Substitutions in a nanobody designed against a MerR family regulator

The target is a MerR family transcriptional regulator from Actinomycetes.

Target sequence: MTTLDLRDTPITRPPTQSAAPPTETISEVAERTGVTAHTLRYYERIGLLDVPRDSAGRRNYTPDDVDRVVFITRLRQLDMPIRDIQRYFELVAAGPQTEPDRLALLVKHREAVRVRMEALRVALGVVDYKIAKYGGTAAP

Starting nanobody, numbered sequentially rather than by an antibody scheme: QLQLVESGGGLVQAGGSLRLSCTASGSTNGMGWFRQGPGKEREFVAYIGRIFGFTYYADSVKGRFTISRDNAKNTLYLQMNSLKSEDTAVYYCAANPPGNYRTLVWGKGTRVTVSS

Co-folded model of the target and the binder:
Amino acid sequence: MTTLDLRDTPITRPPTQSAAPPTETISEVAERTGVTAHTLRYYERIGLLDVPRDSAGRRNYTPDDVDRVVFITRLRQLDMPIRDIQRYFELVAAGPQTEPDRLALLVKHREAVRVRMEALRVALGVVDYKIAKYGGTAAP
Amino acid sequence: QLQLVESGGGLVQAGGSLRLSCTASGSTNGMGWFRQGPGKEREFVAYIGRIFGFTYYADSVKGRFTISRDNAKNTLYLQMNSLKSEDTAVYYCAANPPGNYRTLVWGKGTRVTVSS
Repeated sequence: MTTLDLRDTPITRPPTQSAAPPTETISEVAERTGVTAHTLRYYERIGLLDVPRDSAGRRNYTPDDVDRVVFITRLRQLDMPIRDIQRYFELVAAGPQTEPDRLALLVKHREAVRVRMEALRVALGVVDYKIAKYGGTAAP
Repeated sequence: QLQLVESGGGLVQAGGSLRLSCTASGSTNGMGWFRQGPGKEREFVAYIGRIFGFTYYADSVKGRFTISRDNAKNTLYLQMNSLKSEDTAVYYCAANPPGNYRTLVWGKGTRVTVSS
């Protein structure tokens, strides 16, 4: 089966009519990501998002805004302090020369996550002990 | 300057399949496919985010088209199944360059013709 290779026939006219990536309302983003609209507005208020608004004043989230929402939320789930998340994005905005500082910030956060993982392991052990004490079956 | 090169267009019978590819000359943010049919305005087809791979589809292609990307190869794909004559169009790859997610860079397009 032979398909016509259109790469050999140049399309000389660039597109002149603007088309844009799809955007989502704040409600659509909340439904898609599981991040509440309250939290989305909070992220904007503290400078982690800069979401454009349409002529009716409604927020228009781009796919890249959605990626940023999820990224911020993941860092918070790992207990990265809001100030450190703000600092990280300040470093990104300042340009590529800040990459060593970004690395240092992420390395510090990774160590904090490791400390928290150990604390959770210990806490689970206490829960398992209590379960066994009351005649339950300890987890494997 | 970011450049996008599409391939995979051609002539196919209704009900058939084609796979489009688009290779970017460098890193991008989101990437997607748009199309312009004869006598029609350019319309959105599908879009995919860079980091978490969230996908977005026009209602007219949901369930028939699948967008994907390989960030290591800077390549975007569109698998088109159950093609209809209405899918006949020039298909354009589009991408947000790094640091500028409000402006799209466009490829030159690849022509897809679906015969009845």

All structures and binding outcomes here are computed predictions, and none has been measured.

If R50H were made in the binder, binding to the target would probably be about the same. Binder R50 forms a backbone hydrogen bond with target D67, and histidine keeps it despite a shift in the pose. A main-chain contact need not depend on the side chain, which may explain the tolerance. The starting nanobody remains the parent sequence, the best design so far and the basis for the next mutant.

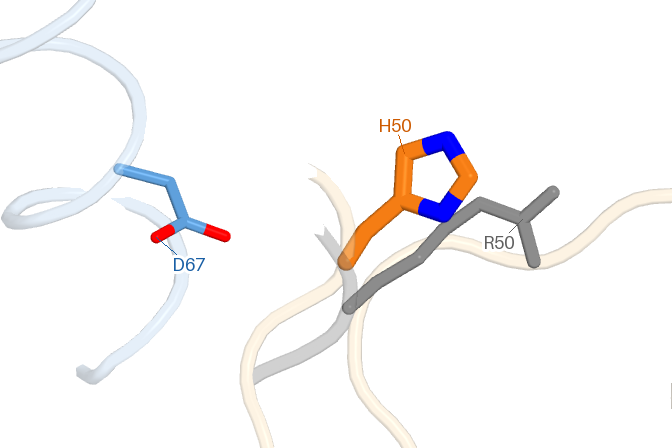
R50H is shown beside target D67, with the old side chain gray, the new one orange and the target residue blue. Only one of the repeated predictions is pictured each time, with dashes for its possible hydrogen bonds; a bond that most other predictions lack is treated as absent in the text.

Predicted binding, given T55W, drops sharply. In the parent sequence, binder T55 makes a backbone hydrogen bond to target R32, whereas the mutant cannot be placed reliably on the target. Exchanging a small, branched side chain for a bulky indole may disturb the local backbone, but no modelled contact confirms this. T55 is retained.

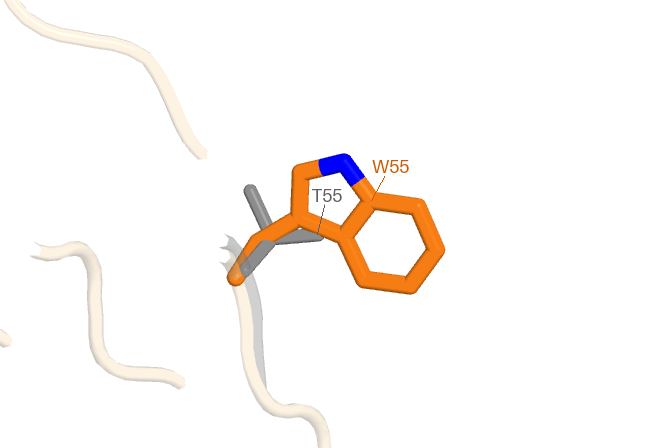
T55W is laid onto the parent pose, with no target residue near enough to be drawn.

The double substitution N29K/L104R likely gives a much poorer binder than the parent sequence. Binder N29 only grazes target D64, while binder L104 rests against target P21. The mutant, with long cationic side chains at both sites, has no dependable pose. This pair alone cannot show which substitution is responsible, and neither is kept.

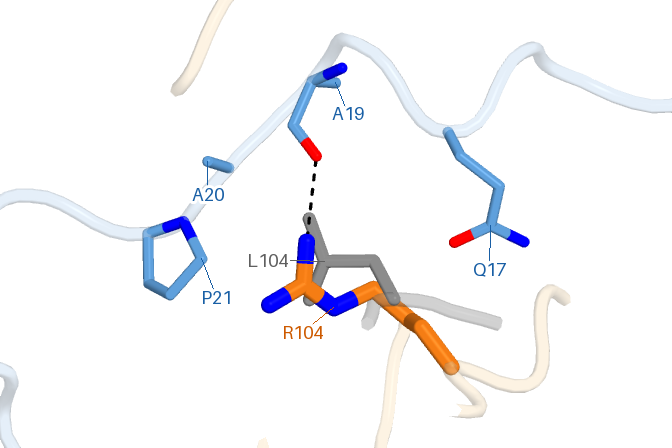
L104R is shown with target Q17, A19, A20 and P21.

Against the target, Y101R makes for a better predicted binder. Binder Y101 lies against target D64; in a shifted pose, arginine instead forms a salt bridge with target D65. It also comes close to the like charge of target R68, but pairing with this acidic stretch of helix appears to outweigh any repulsion. The Y101R mutant becomes the parent sequence.

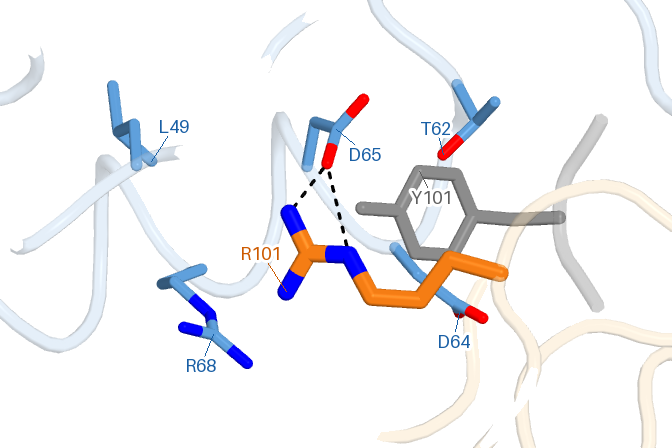
Y101R is shown with target L49, T62, D64, D65 and R68.

If N29A/Y47M were introduced, binding would probably be severely compromised. In the new parent sequence, binder N29 contacts target D64, and binder Y47 sits against target P21, P22 and P63. No reliable complex is predicted for the mutant. Aromatic rings pack well against prolines, and flexible methionine may be a poor substitute, although N29A could also contribute. The pair is discarded.

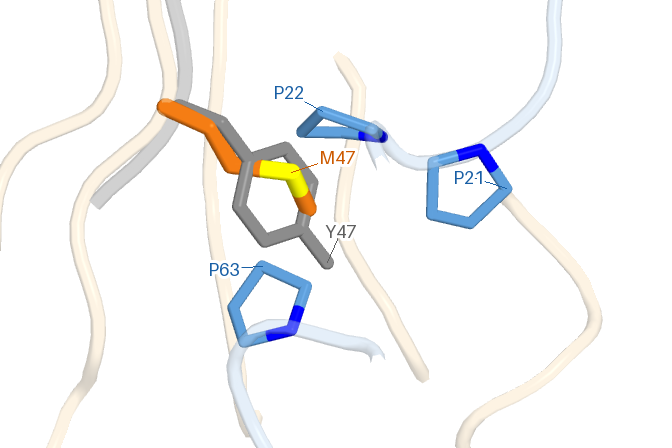
Y47M is shown with target P21, P22 and P63.

With Y47F/F54T, computed binding falls steeply. The first substitution removes the hydroxyl from the binder ring that meets target P21, P22 and P63. The second puts a small polar side chain where binder F54 covers target R32, V66 and V70. The mutant has no convincing pose and is dropped. Lost hydrophobic cover over the valines is a plausible cause, but a role for the tyrosine hydroxyl cannot be excluded.

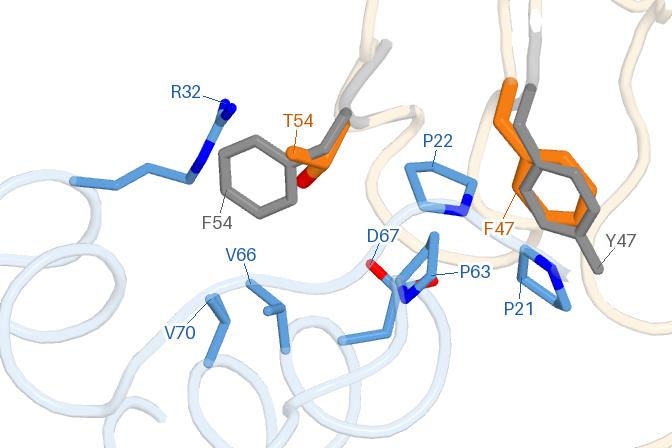
Y47F/F54T is shown with target P21, P22, R32, P63, V66, D67 and V70.

The Y47I/G49Y mutant is likely a far poorer binder than the parent sequence. Isoleucine removes the ring facing target P21, P22 and P63, while tyrosine adds considerable bulk at binder G49, which only brushes target D67. Either lost proline packing or crowding near the target helix could explain why no trustworthy pose emerges. Neither substitution is carried forward.

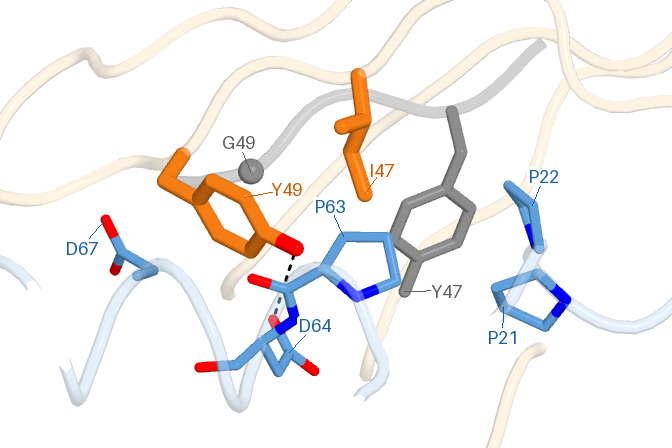
Y47I/G49Y is shown with target P21, P22, P63, D64 and D67.

R102Q makes for an essentially unchanged binder in the prediction. Binder R102 hydrogen-bonds to the backbone of target N60 and lies against target T62. With glutamine the pose shifts, and the residue has only a glancing contact with target P52. The arginine contacts therefore seem dispensable here, or are offset by the rearrangement. The parent sequence keeps R102.

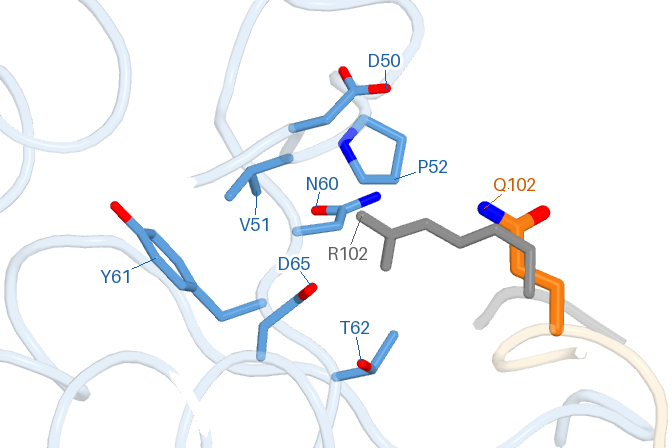
R102Q is shown with target D50, V51, P52, N60, Y61, T62 and D65.

Were R102S/L104V made, binding would probably be greatly weakened. Serine shortens the binder side chain that reaches target N60 and T62, and valine shortens the one resting on target A20 and P21. The mutant's placement is uncertain, and it is not kept. The tolerance of R102Q points toward L104V as the cause, but serine is smaller than glutamine and neither substitution is tested alone.

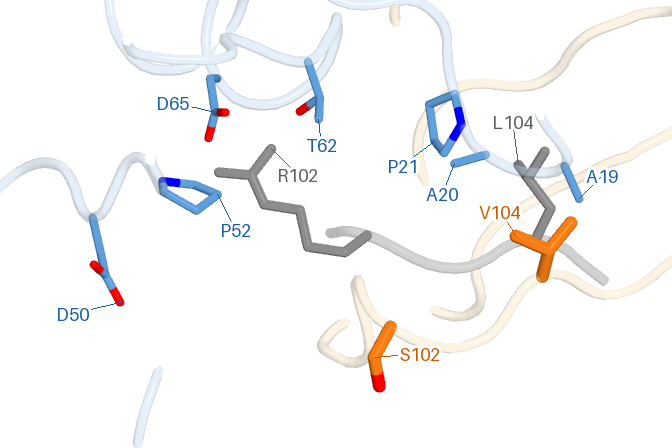
R102S/L104V is laid onto the parent pose, with target A19, A20, P21, D50, P52, T62 and D65.

Modelled binding, given F52W, drops. Binder F52 lies on a helical patch formed by target D67, V70 and F71. Tryptophan retains these contacts, reaches target R74 and adds a hydrogen bond to the backbone of target D67. The contacts do not explain the decline, and they show that a more extensive interface need not be a better one. F52 is retained.

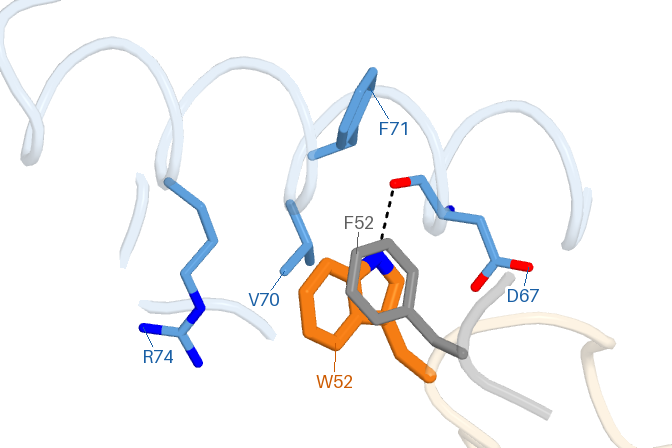
F52W is shown with target D67, V70, F71 and R74.

G30D/L104Q likely yields a much weaker binder than the parent sequence. Binder G30 makes a backbone hydrogen bond to target D64, so aspartate would bring a negative charge close to another. Glutamine puts a polar amide where binder L104 meets the nonpolar target A20 and P21. Either mismatch could account for the lack of a reliable pose, and the pair is rejected.

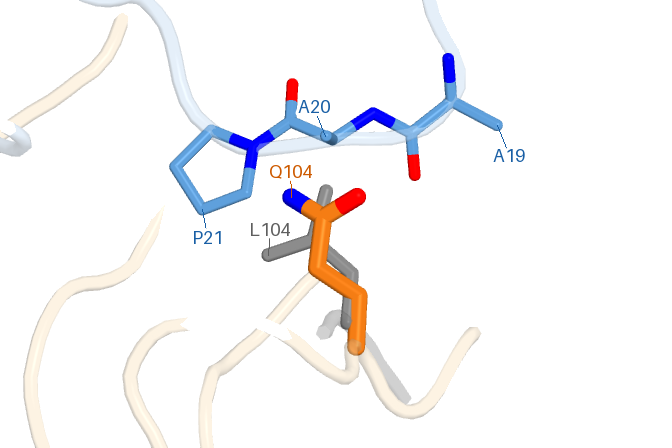
L104Q is laid onto the parent pose, with target A19, A20 and P21.

Against the target, Y47V/N96H makes for a far worse predicted binder. Valine offers much less surface than binder Y47 to target P21, P22 and P63, and histidine enlarges binder N96, which scarcely reaches target D64. The mutant cannot be positioned with confidence and is set aside. Every mutant lacking Y47 fares badly, which suggests that the tyrosine matters, although each also carries a second substitution.

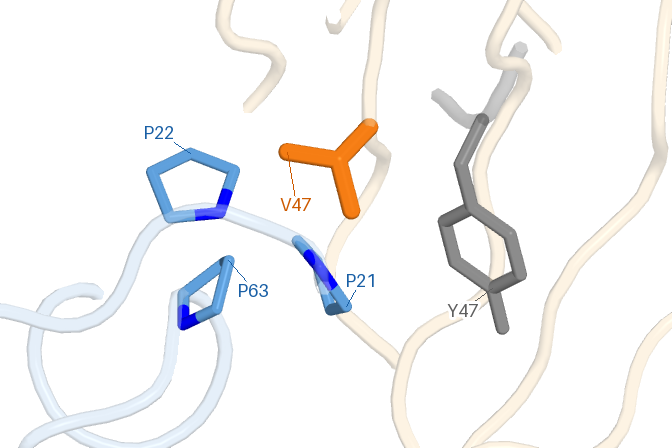
Y47V is shown with target P21, P22 and P63.

If N96T/R101N were made, binding would probably be improved. The pose shifts, and binder residue 96 stays peripheral, with threonine lightly touching target P21 as well as D64. Binder N101 gives up the salt bridge to target D65, but hydrogen-bonds to target T62 and D65 and rests against D64. A neutral amide may suit this site because it engages the acidic patch without placing a positive charge near target R68. The separate contributions are unresolved, and both substitutions enter the parent sequence.

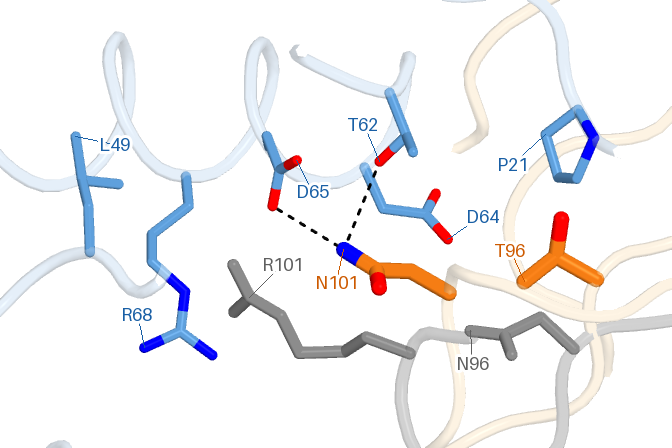
N96T/R101N is shown with target P21, L49, T62, D64, D65 and R68.

Given L104R alone, predicted binding falls far below that of the new parent sequence. Binder L104 contacts target A20 and P21, whereas arginine keeps only A20. As the pose shifts, binder F34 gains target A20 and P21, and binder R42 gains target A19. Binder N29 and Y47 lose their packing with target D64 and P22, respectively, and binder T55 loses its backbone hydrogen bond to target R32. A charged side chain appears ill suited to this nonpolar loop, which may also explain the N29K/L104R result. L104 is retained.

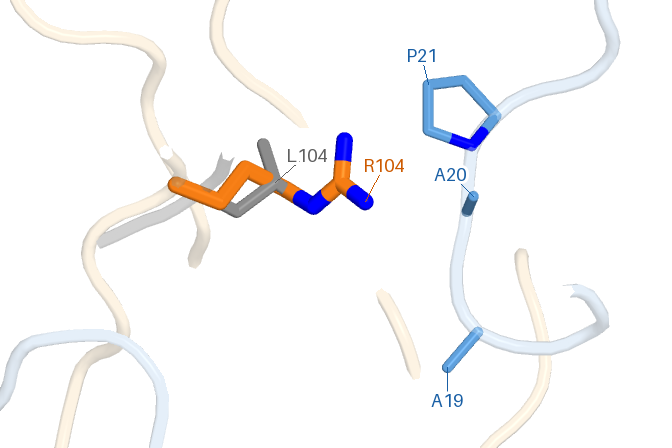
L104R is shown with target A19, A20 and P21, with the parent binder laid onto the new pose.

L104Y in the binder is likely far poorer than the parent sequence. Tyrosine keeps target P21 but loses A20, and the pose shifts. Binder F34 gains target A20, and binder T96 and R102 form hydrogen bonds to target D64 and T62, respectively. The same binder N29, Y47 and T55 contacts disappear as with L104R. Since an uncharged ring also fares badly, the site seems to favor the size and aliphatic shape of leucine, which stays in place.

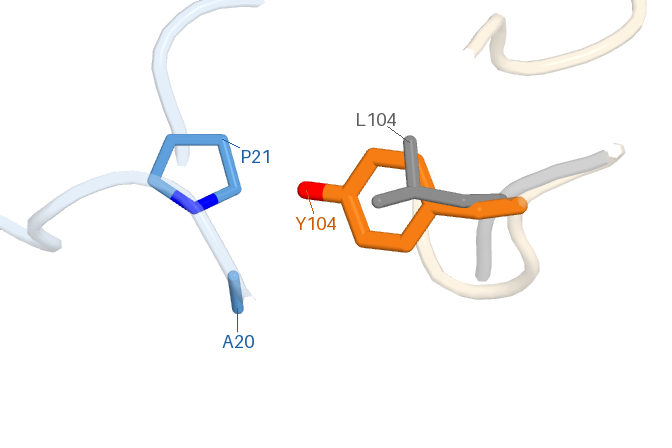
L104Y is shown with target A20 and P21, with the parent binder laid onto the new pose.

Against the target, G49T makes for a better computed binder. Binder G49 hardly meets target P63 and D67, whereas threonine packs against both and hydrogen-bonds to D67. A compact side chain bearing a methyl and a hydroxyl plausibly suits this pairing of proline and aspartate. The pose shifts, bringing binder F34 onto target A20 and P21 and binder F44 onto P21. Binder N29, Y47 and F52 lose their packing with target D64, P22 and D67, respectively. The N29 and Y47 losses also occur with L104R and L104Y, so they are unlikely by themselves to explain those declines. G49T is carried forward.

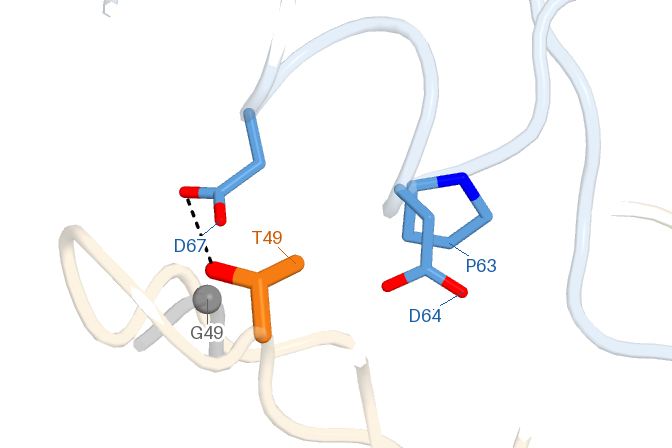
G49T is shown with target P63, D64 and D67.

The best design overall carries G49T/N96T/Y101N relative to the starting nanobody. It is predicted to bind far better than the start, and its interface is modelled with confidence.

Final sequence: QLQLVESGGGLVQAGGSLRLSCTASGSTNGMGWFRQGPGKEREFVAYITRIFGFTYYADSVKGRFTISRDNAKNTLYLQMNSLKSEDTAVYYCAATPPGNNRTLVWGKGTRVTVSS

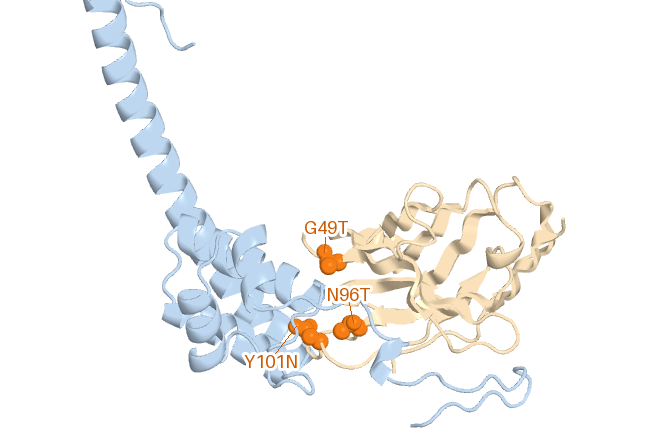
The whole final complex is shown with the target pale blue, the binder pale orange and the side chains that differ from the start as orange spheres.

The predictions favor a binder that meets the target's acidic helix with compact hydrogen-bonding groups. In the final complex, binder T49 bonds to target D67, binder Y47 and T96 to target D64, and binder N101 to target D65. Backbone hydrogen bonds join binder G30 to target D64, and binder I51 and F52 to target D67. Positive charge appears less important than the acidic surface would suggest: binder R102 forms a salt bridge with target D65 in the final pose, but R102Q and R50H are each about neutral in earlier parent sequences.

Around this polar center, the predictions favor aromatic packing. Binder F52 and F54 together cover target V66, V70 and F71, while binder F34, F44, Y47, Y56 and W106 line the target loop from A19 to P22 and the nearby P63. Of that second group, only Y47 is varied, and always alongside another substitution. Leucine is preferred at binder position 104 wherever it is tested, although it is not among the main contacts of the final pose.

The predictions argue most directly against tryptophan at binder positions 52 and 55, and against arginine or tyrosine at 104. With less certainty, because the evidence comes from paired substitutions, they also disfavor replacing Y47, shrinking F54, and placing a large ring at binder position 49 or an acid at position 30.